The target, a thiamine-binding protein domain-containing protein from Cyanobacteria bacterium HKST-UBA01: MKVIADISIVPMGAGPSVSKYVKIAHKILVDADLNARLCPYGTVVEGEYDDVAQAIKQAMQSVFDAGIQRVTMTIKMGARTDKEQTAQDKIDAVLKD

The starting antibody Fv: VH: EVQLQQSGAELVRPGASVKLSCTTSGFTFNRYSMHWVKQRPEQGLEWIGRLNLLLRTTKYDPKFQGKATITVDTSSNTAYLHLSSLTSEDTAVYYCDGEHLIRIITYWGPGTSVTVSS VL: DIVMTQSPSSLTVTTGEKVTMTCKSSQSDYISDFLENFLTWYQQKPGQSPKLLIYWASERFSGVPDRFTGSGSGTDFTLSISGVQAEDLAVYYCQNYFNAIPTFGAGTKLELK

Co-folded model of the target and the binder:
């Protein structure tokens, strides 16, 4: 099942170093080959559900490995079965008007 | 403590293949990538490629596409580098490497010397 | 295609001196640079494997003496050694990992008089 997901991670207790941990999480999503795109509040990815889910798990774990003890994630995820649609296709559909 | 042990020196003829091994302890194969790096005599370091089991991704420098194959056996905590169609340009020390954080190559094995000689 | 340029190629110094060497990247991708300072420094002593000194441009790895200081951002990075000691005889490599492919510099060889 192919999904498009917007992933936001908030490391609790990071103080002024929040961007460092956001960078760690984003690089995991990039290295997972999910067509990752940085946005103001998170990272958009697309791919098979199992691949996306595994990358989300690894992104969270990598923030813990870097010394953070608590993480909050917000994930907006969608899928459709009537046709294939990329993240760019969703943007293009809005822009055509 | 992370420890990497590499297989012993290889003396091989041109055209042959060789399979190098790197046995690890204390390293988390299913979380971070294993890398291989080449160093020819009196030359710098060349990255060959990496494998990440958790993300199910493999990446190679284009120069090593078709030359090198990286595999991992998690039951024995061993990474492998297979080199095919050896030439004198493949004479080098080959390091296996592990990350401690994403994209930070941290742990280096002792290196395996490969000599390709006619 | 990223090229990492290290300067100088070699240095000869006396123990106790301060040493500075540089590493420059040929490329600065806006998205990659914004998200990451994954510039890394390695030390390779004669006959030994490389060892991690500095990661994230300025973070010393565990056990690295504080005489080693990394700095810089974007395309320009510096490694400094305050009060060089005999055991610092090595080749020093920088490495970027901004893209999916890590790239090493050619190294700076540190020699003692």
């Amino acid at each position: 099942m192919k999904v498009i997901a917007d992933i936001s991670i908030v490391p609790m207790g990071a103080g002024p170093s929040v961007s460092k941990y956001v960078k760690i999480a984003h690089k995991i999503l990039v290295d997972a080959d999910l067509n990752a795109r940085l946005c103001p509040y998170g990272t958009v990815v697309e791919g098979e559900y199992d691949d996306v889910a595994q990358a989300i798990k690894q992104a969270m774990q990598s923030v813990f490995d870097a010394g953070i003890q608590r993480v909050t994630m917000t994930i907006k995820m969608g899928a459709r079965t009537d046709k294939e649609q990329t993240a760019q296709d969703k943007i293009d559909a809005v822009l055509k008007d | 403590e992370v420890q990497l042990q590499q297989s012993g020196a290889e003396l091989v003829r041109p055209g042959a293949s060789v399979k190098l091994s790197c046995t690890t302890s204390g390293f988390t194969f299913n979380r971070y990538s294993m890398h291989w790096v080449k160093q020819r005599p009196e030359q710098g370091l060349e990255w060959i490629g990496r494998l990440n089991l958790l993300l199910r991704t493999t990446k190679y420098d284009p120069k090593f596409q078709g030359k090198a194959t990286i595999t991992v056996d998690t039951s024995s905590n061993t990474a492998y580098l297979h080199l095919s169609s050896l030439t004198s340009e493949d004479t080098a020390v080959y390091y296996c490497d592990g990350e401690h954080l994403i994209r930070i190559i941290t742990y280096w094995g002792p290196g395996t010397s490969v000599t390709v000689s006619s | 295609d990223i090229v990492m340029t290290q300067s100088p190629s070699s240095l000869t110094v006396t123990t106790g001196e301060k040493v500075t060497m540089t590493c420059k990247s040929s490329q600065s991708d806006y998205i990659s640079d914004f998200l990451e300072n994954f510039l890394t420094w390695y030390q390779q002593k004669p006959g030994q494997s490389p060892k991690l000194l500095i990661y994230w441009a300025s973070e010393r790895f565990s056990g690295v003496p504080d005489r080693f200081t990394g700095s810089g951002s974007g395309t320009d990075f510096t490694l400094s050694i305050s009060g060089v000691q005999a055991e610092d005889l090595a080749v020093y490599y920088c490495q970027n990992y901004f893209n999916a492919i890590p790239t090493f510099g050619a190294g700076t060889k540190l020699e003692l008089k």

The site is largely helical. Target Lys20, Lys23 and Lys27 form a basic edge, Ile24, Ile28, Ala32 and Ala55 offer nonpolar surface, and Asp31, Asp51 and Asp65 initially pair with heavy-chain arginines. Numbering is sequential along each chain. All structures and outcomes here are computed predictions that no experiment has verified. Each variant is built on, and compared with, the best design so far, the incumbent.

Q: Is there any binding benefit from heavy-chain Arg56Asn/Thr57Asp with light-chain Phe34Tyr?

A: None; the set is a large predicted liability. Heavy-chain Arg56 originally pairs with target Asp51 and Thr57 rests against target Ala32, while light-chain Phe34 meets target Leu38. The variant has no reliable placement. Removing a positive charge and adding a negative one near target aspartates may be responsible.

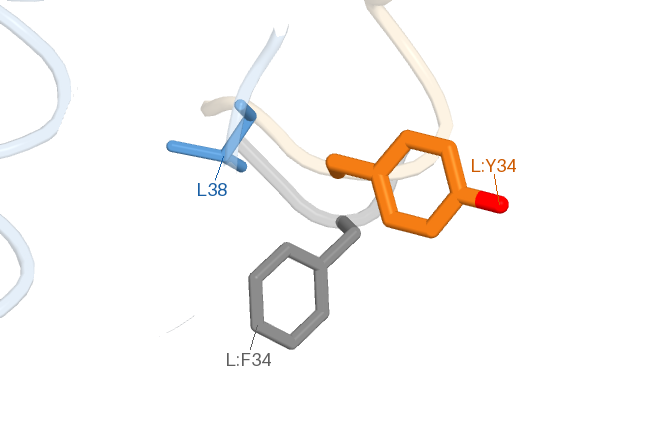
Light-chain Phe34Tyr beside target Leu38, with the old side chain gray, the new one orange and the target blue. The close-ups each come from a single predicted structure, whose polar contacts are dashed; the discussion ignores those that don't recur across predictions.

Q: Does binding rise after heavy-chain Leu55Lys/Thr57Ser/Ile102Val?

A: No, predicted binding falls steeply, and no clear pose emerges. In the incumbent, Leu55 lies against target Asp31, Ala32, Ala55 and Gln58, Thr57 against Ala32, and Ile102 against Ile28. Lysine would bring charge to the alanine patch, a plausible cost, though the other mutations also trim packing surface.

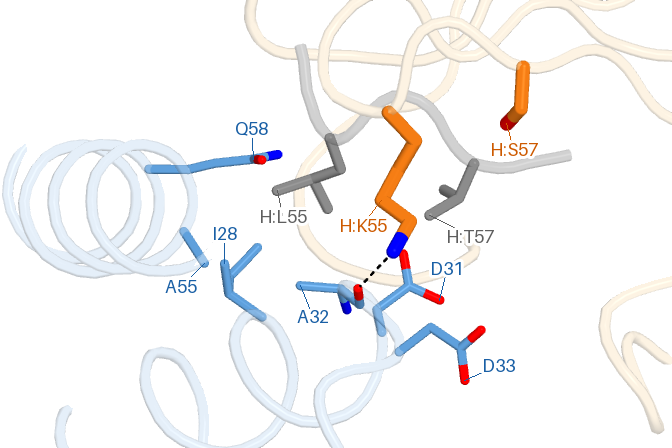
Heavy-chain Leu55Lys/Thr57Ser near target Asp31, Ala32, Ala55 and Gln58.

Q: Is binding diminished in the heavy-chain Arg31Ser/Arg56Leu/Leu101Val variant?

A: Yes, modelled binding is diminished. Arg31 and Arg56 form salt bridges to target Asp65 and Asp51, and Leu101 also leans on Asp65. The new contacts are uncertain, but neutral replacements cannot keep those bridges, which may explain the decline.

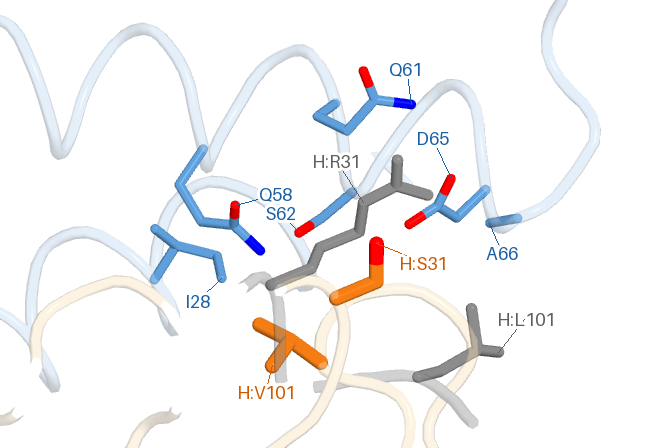
Heavy-chain Leu101Val/Arg31Ser, overlaid on the earlier pose, near target Gln58, Gln61 and Asp65.

Q: Should heavy-chain Leu55Gly with light-chain Ser32Pro go into affinity maturation?

A: No; the pair is predicted to undermine binding badly, leaving the pose unresolved. Glycine removes the side chain covering target Ala32 and Ala55. Light-chain Ser32 has no lasting target contact, but proline could distort its loop, so either mutation may contribute.

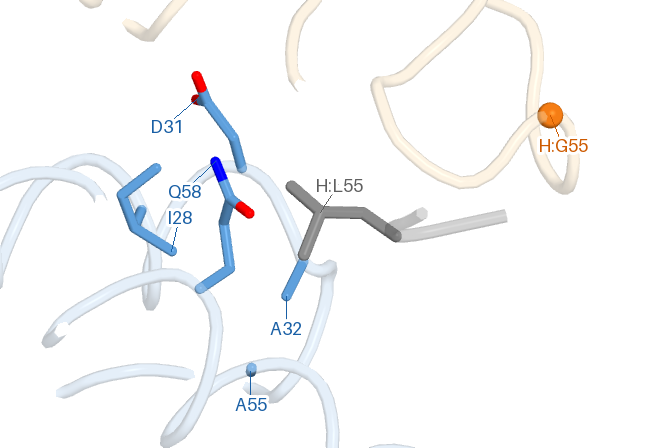
Heavy-chain Leu55Gly, overlaid on the earlier pose, near target Ala32, Ala55 and Gln58.

Q: Does heavy-chain Arg31Leu/Ile102Leu with light-chain Leu35Gly make the antibody bind better?

A: No, it is expected to bind far worse, with no dependable pose. Leucine cannot reproduce heavy-chain Arg31's salt bridge to target Asp65, and at position 102 it changes the shape offered to target Ile28. Light-chain Leu35 only grazes target His26, though glycine might loosen its loop.

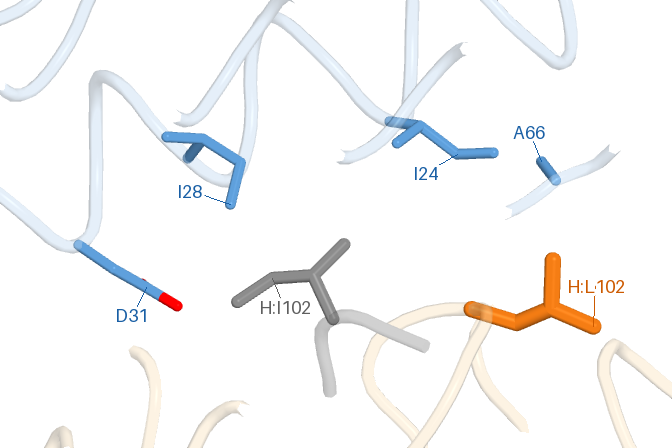
Heavy-chain Ile102Leu, overlaid on the earlier pose, near target Ile24 and Ile28.

Q: Any benefit from heavy-chain Thr57Val with light-chain Glu36Arg/Phe98Arg?

A: None; computed binding is far worse, and the variant cannot be placed reliably. Heavy-chain Thr57 loses its hydroxyl beside target Ala32. In the incumbent, light-chain Glu36 brushes target Lys23 and Phe98 makes a backbone hydrogen bond to target Lys27, so arginines here probably meet repulsion.

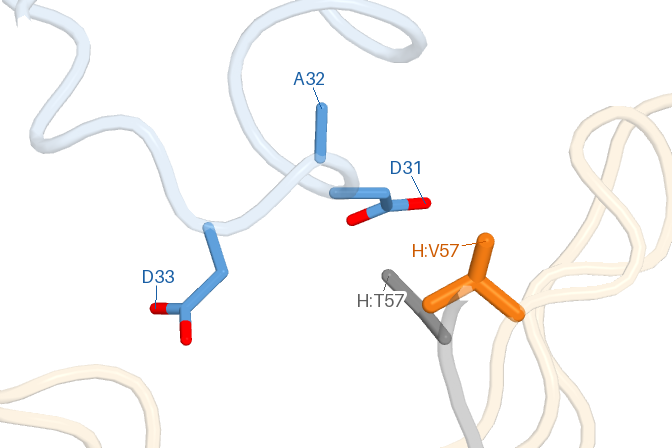
Heavy-chain Thr57Val beside target Asp31, Ala32 and Asp33.

Q: Does binding rise after heavy-chain Tyr32His with light-chain Leu35Pro?

A: No, the prediction stays about flat, and the incumbent remains. Heavy-chain Tyr32 hydrogen-bonds to target Asp65, whereas histidine only skims Gln58, Ser62 and Asp65. Light-chain position 35 trades a faint touch on target His26 for one on Lys23. Possibly in compensation, heavy-chain Thr57 gains a hydrogen bond to the target Asp31 backbone, and Ile102 reaches target Lys27.

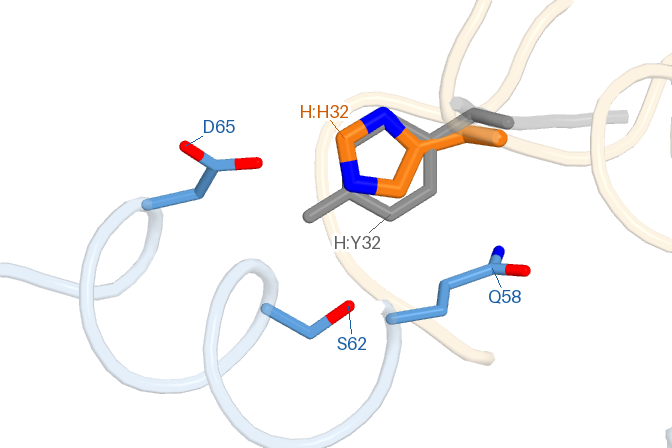
Heavy-chain Tyr32His near target Gln58, Ser62 and Asp65.

Q: Is binding diminished in the light-chain Ile31Glu/Glu36Asp variant?

A: No; predicted binding is enhanced, and this becomes the incumbent. Ile31 has no stable contact, while Glu31 lightly touches target Lys27 and Val30. Asp36 settles against target Lys23, which Glu36 only brushes. Heavy-chain Thr57 also gains the hydrogen bond to the target Asp31 backbone. Extra negative charge plausibly suits the basic edge, although neither mutation is tested alone.

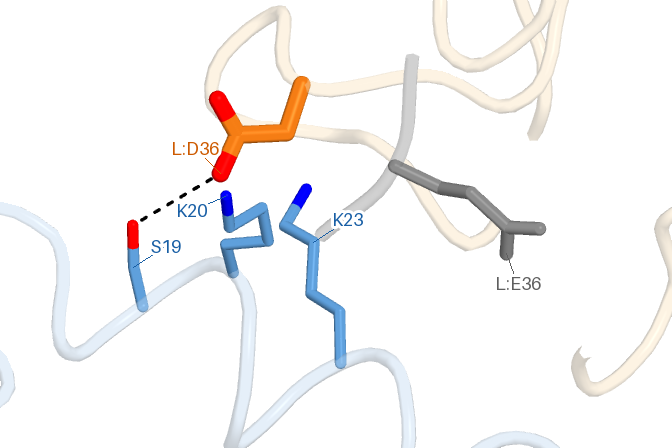
Light-chain Glu36Asp near target Ser19, Lys20 and Lys23, with the old binder overlaid on the new pose.

Q: Should heavy-chain Tyr32Asp with light-chain Ser32Arg be carried forward?

A: No; modelled binding suffers greatly, and no trustworthy pose remains. Heavy-chain Tyr32 lies against target Ser62 and hydrogen-bonds to Asp65, while light-chain Ser32 grazes target Lys27. Each replacement would put like charges together, a likely reason for the loss.

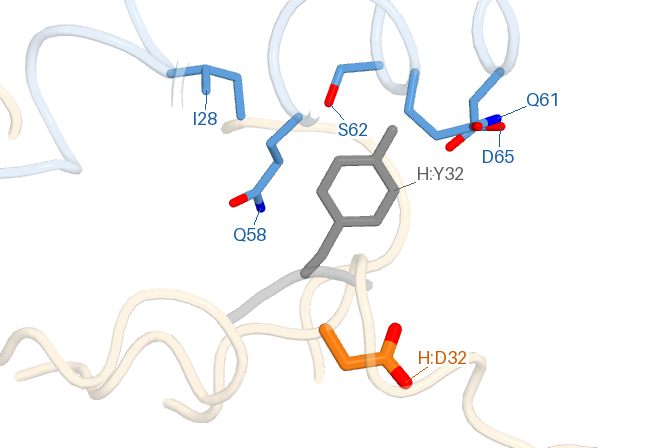
Heavy-chain Tyr32Asp near target Gln58, Ser62 and Asp65.

Q: Does heavy-chain Tyr32Phe/Ile102Val improve binding?

A: No, predicted binding stays about the same, so the incumbent stands. Phenylalanine lacks the hydroxyl for bonding to target Asp65 and makes only glancing contact. Ile102 covers target Ile24, Lys27 and Ile28, whereas valine meets Ile28 and Ser62. Light-chain Asp36 gains a salt bridge to target Lys23, perhaps offsetting the losses. Again, the tyrosine's hydrogen bond looks dispensable.

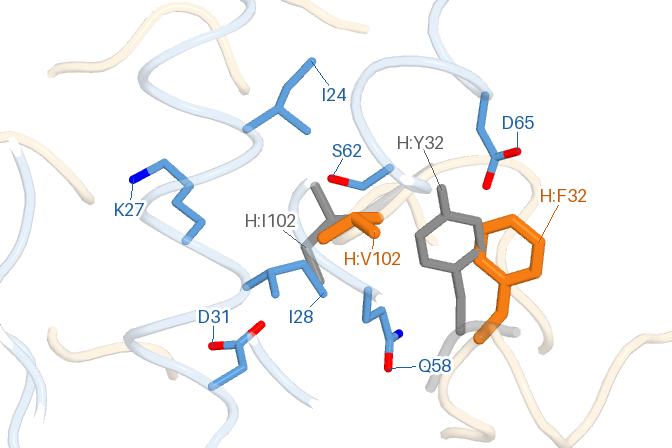
Heavy-chain Tyr32Phe/Ile102Val near target Ile24, Ile28, Ser62 and Asp65.

Q: Is anything gained from heavy-chain Arg50Asp/Arg103Ile with light-chain Leu35Phe?

A: Nothing; it is a severe predicted liability, without a settled pose. Both arginines form salt bridges to target Asp31, although Arg103 also presses against the like-charged target Lys27. Removing both and placing an acid near Asp31 probably turns attraction into repulsion. Light-chain Leu35 only skims target Lys23, and the effect of enlarging it is unclear.

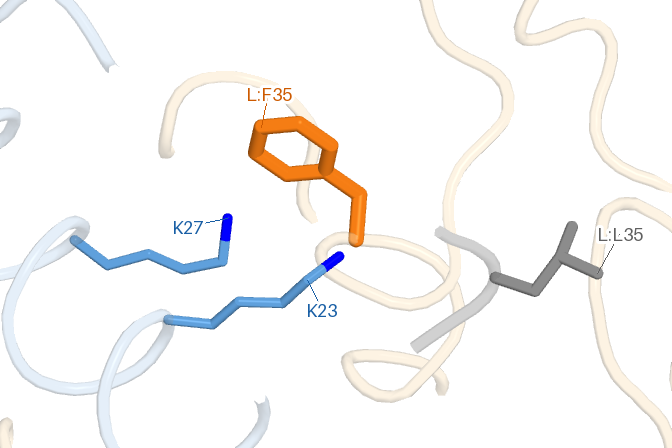
Light-chain Leu35Phe, overlaid on the earlier pose, near target Lys23 and Lys27.

Q: Does binding rise after heavy-chain Thr57Ser with light-chain Glu31Leu/Asp36Glu?

A: No, computed binding falls. Heavy-chain Ser57 keeps the bond to the target Asp31 backbone and adds one to Asp33, but loses Ala32. Light-chain Leu31 lies against target Lys23, His26 and Lys27, Glu36 reaches target Lys20, and other light-chain residues gain polar contacts. These contacts do not explain the decline; the lost negative charge might.

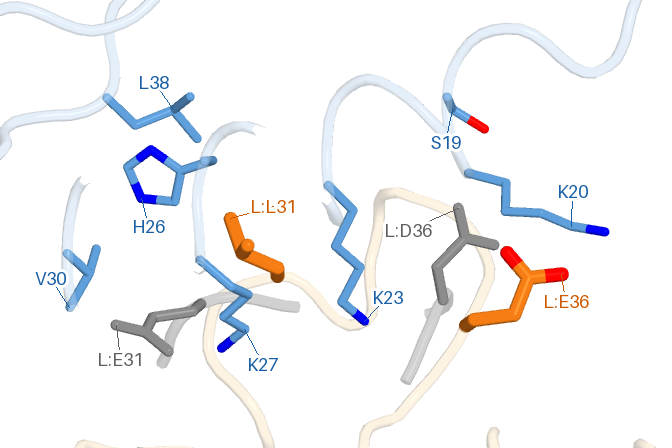
Light-chain Glu31Leu/Asp36Glu near target Lys20, Lys23, His26 and Lys27.

Q: Is binding diminished in the heavy-chain Arg31Lys/Leu55Phe/Ile102Val variant?

A: No; it is predicted to be enhanced, and all three mutations join the incumbent. Leu55 by now contacts target Ala32 and Ala55, whereas Phe55 also spans Ile28, Asp31, Gln54 and Gln58. Lys31 packs less than arginine but keeps the salt bridge to target Asp65 and the backbone bond to Gln58. Val102 retains isoleucine's partners, while light-chain Asp36 loses its packing against target Lys23. The ring's broader coverage is the likeliest explanation, though it is not isolated.

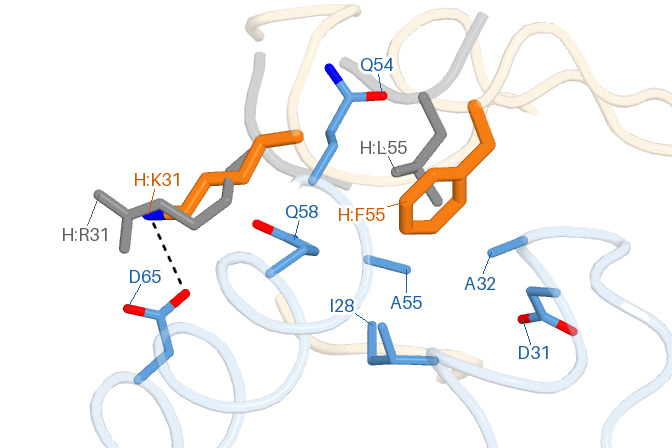
Heavy-chain Leu55Phe/Arg31Lys near target Ile28, Ala32, Ala55, Gln58 and Asp65.

Q: Should heavy-chain Thr57Asn/Arg103Glu go into affinity maturation?

A: Yes; the pair is predicted to boost binding and is carried forward. Asn57 keeps the hydrogen bond to the target Asp31 backbone but leaves Ala32. Arg103 pairs with target Asp31 while crowding Lys27, and Glu103 has no persistent contact.

The pose shifts: heavy-chain Glu99 now bridges to target Lys27, and Val102 reaches target Ser62 and Asp65. Heavy-chain Lys31 and Tyr32 lose their hydrogen bonds to target Gln58 and Asp65, and Leu54 leaves target Gln54. Relief of repulsion near Lys27 may outweigh these losses, but the mutations cannot be credited separately.

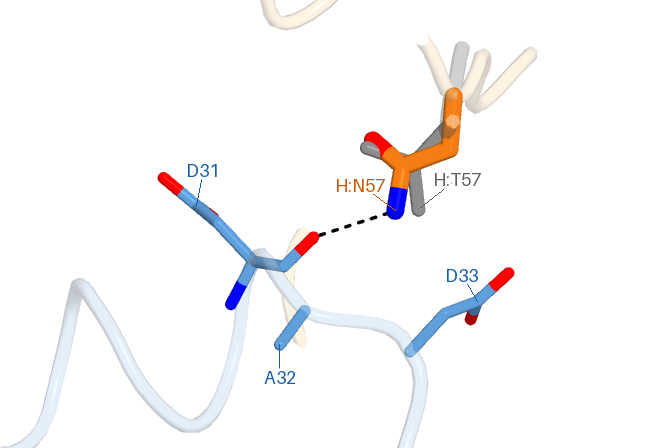
Heavy-chain Thr57Asn beside target Asp31, Ala32 and Asp33.

Q: Does light-chain Asn37Asp/Tyr97Ile make the antibody bind better?

A: No, expected binding is about the same, and the incumbent stays. Asp37 turns asparagine's hydrogen bond with target Lys23 into a salt bridge. However, Tyr97 covers target Lys27 and Val30 and hydrogen-bonds to Asp31, whereas isoleucine scarcely reaches Lys27. Light-chain Leu35 and Phe98 gain packing while Phe34 leaves target His26, so gains and losses may cancel.

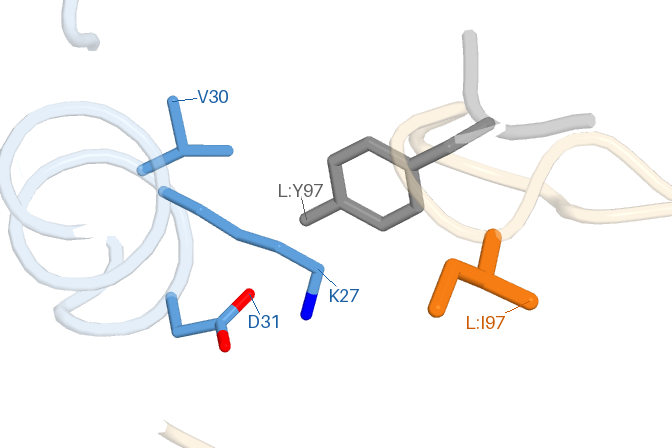
Light-chain Tyr97Ile near target Lys27, Val30 and Asp31.

The best design overall carries heavy-chain Arg31Lys/Leu55Phe/Thr57Asn/Ile102Val/Arg103Glu and light-chain Ile31Glu/Glu36Asp. It is predicted to bind far better than the start, with moderate confidence in the interface.

Its sequence: VH: EVQLQQSGAELVRPGASVKLSCTTSGFTFNKYSMHWVKQRPEQGLEWIGRLNLLFRNTKYDPKFQGKATITVDTSSNTAYLHLSSLTSEDTAVYYCDGEHLVEIITYWGPGTSVTVSS VL: DIVMTQSPSSLTVTTGEKVTMTCKSSQSDYESDFLDNFLTWYQQKPGQSPKLLIYWASERFSGVPDRFTGSGSGTDFTLSISGVQAEDLAVYYCQNYFNAIPTFGAGTKLELK

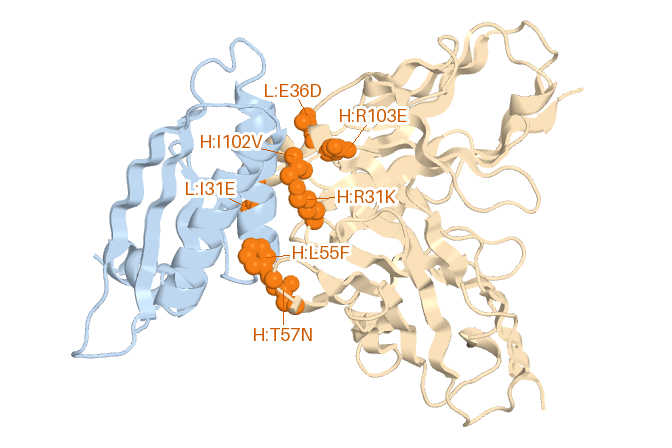
The final complex, with the target pale blue, the binder pale orange and side chains that differ from the start as orange spheres.

What does this target want from a binder? On the heavy chain, the predictions favor a large hydrophobic residue at 55 over target Ile28, Ala32 and Ala55, with Leu54 against target Gln58. Arg50 supplies positive charge for target Asp31, a polar residue at 57 bonds to that aspartate's backbone, and a compact nonpolar residue at 102 meets target Ser62, Asp65 and Ala66.

Along the basic edge, they favor acids and aromatic rings. Heavy-chain Glu99 pairs with target Lys27, while light-chain Glu31 and Asn37 hydrogen-bond to target His26 and Lys23. Light-chain Tyr30, Phe34, Phe38, Trp56 and Tyr97 cover that helix and neighboring target Leu38.

Judging from combined mutations, the predictions disfavor lysine or glycine at heavy-chain 55, acids at heavy-chain 32, 50 or 57 near target aspartates, loss of positive charge at heavy-chain 31 or 56, and arginines facing target Lys23 and Lys27.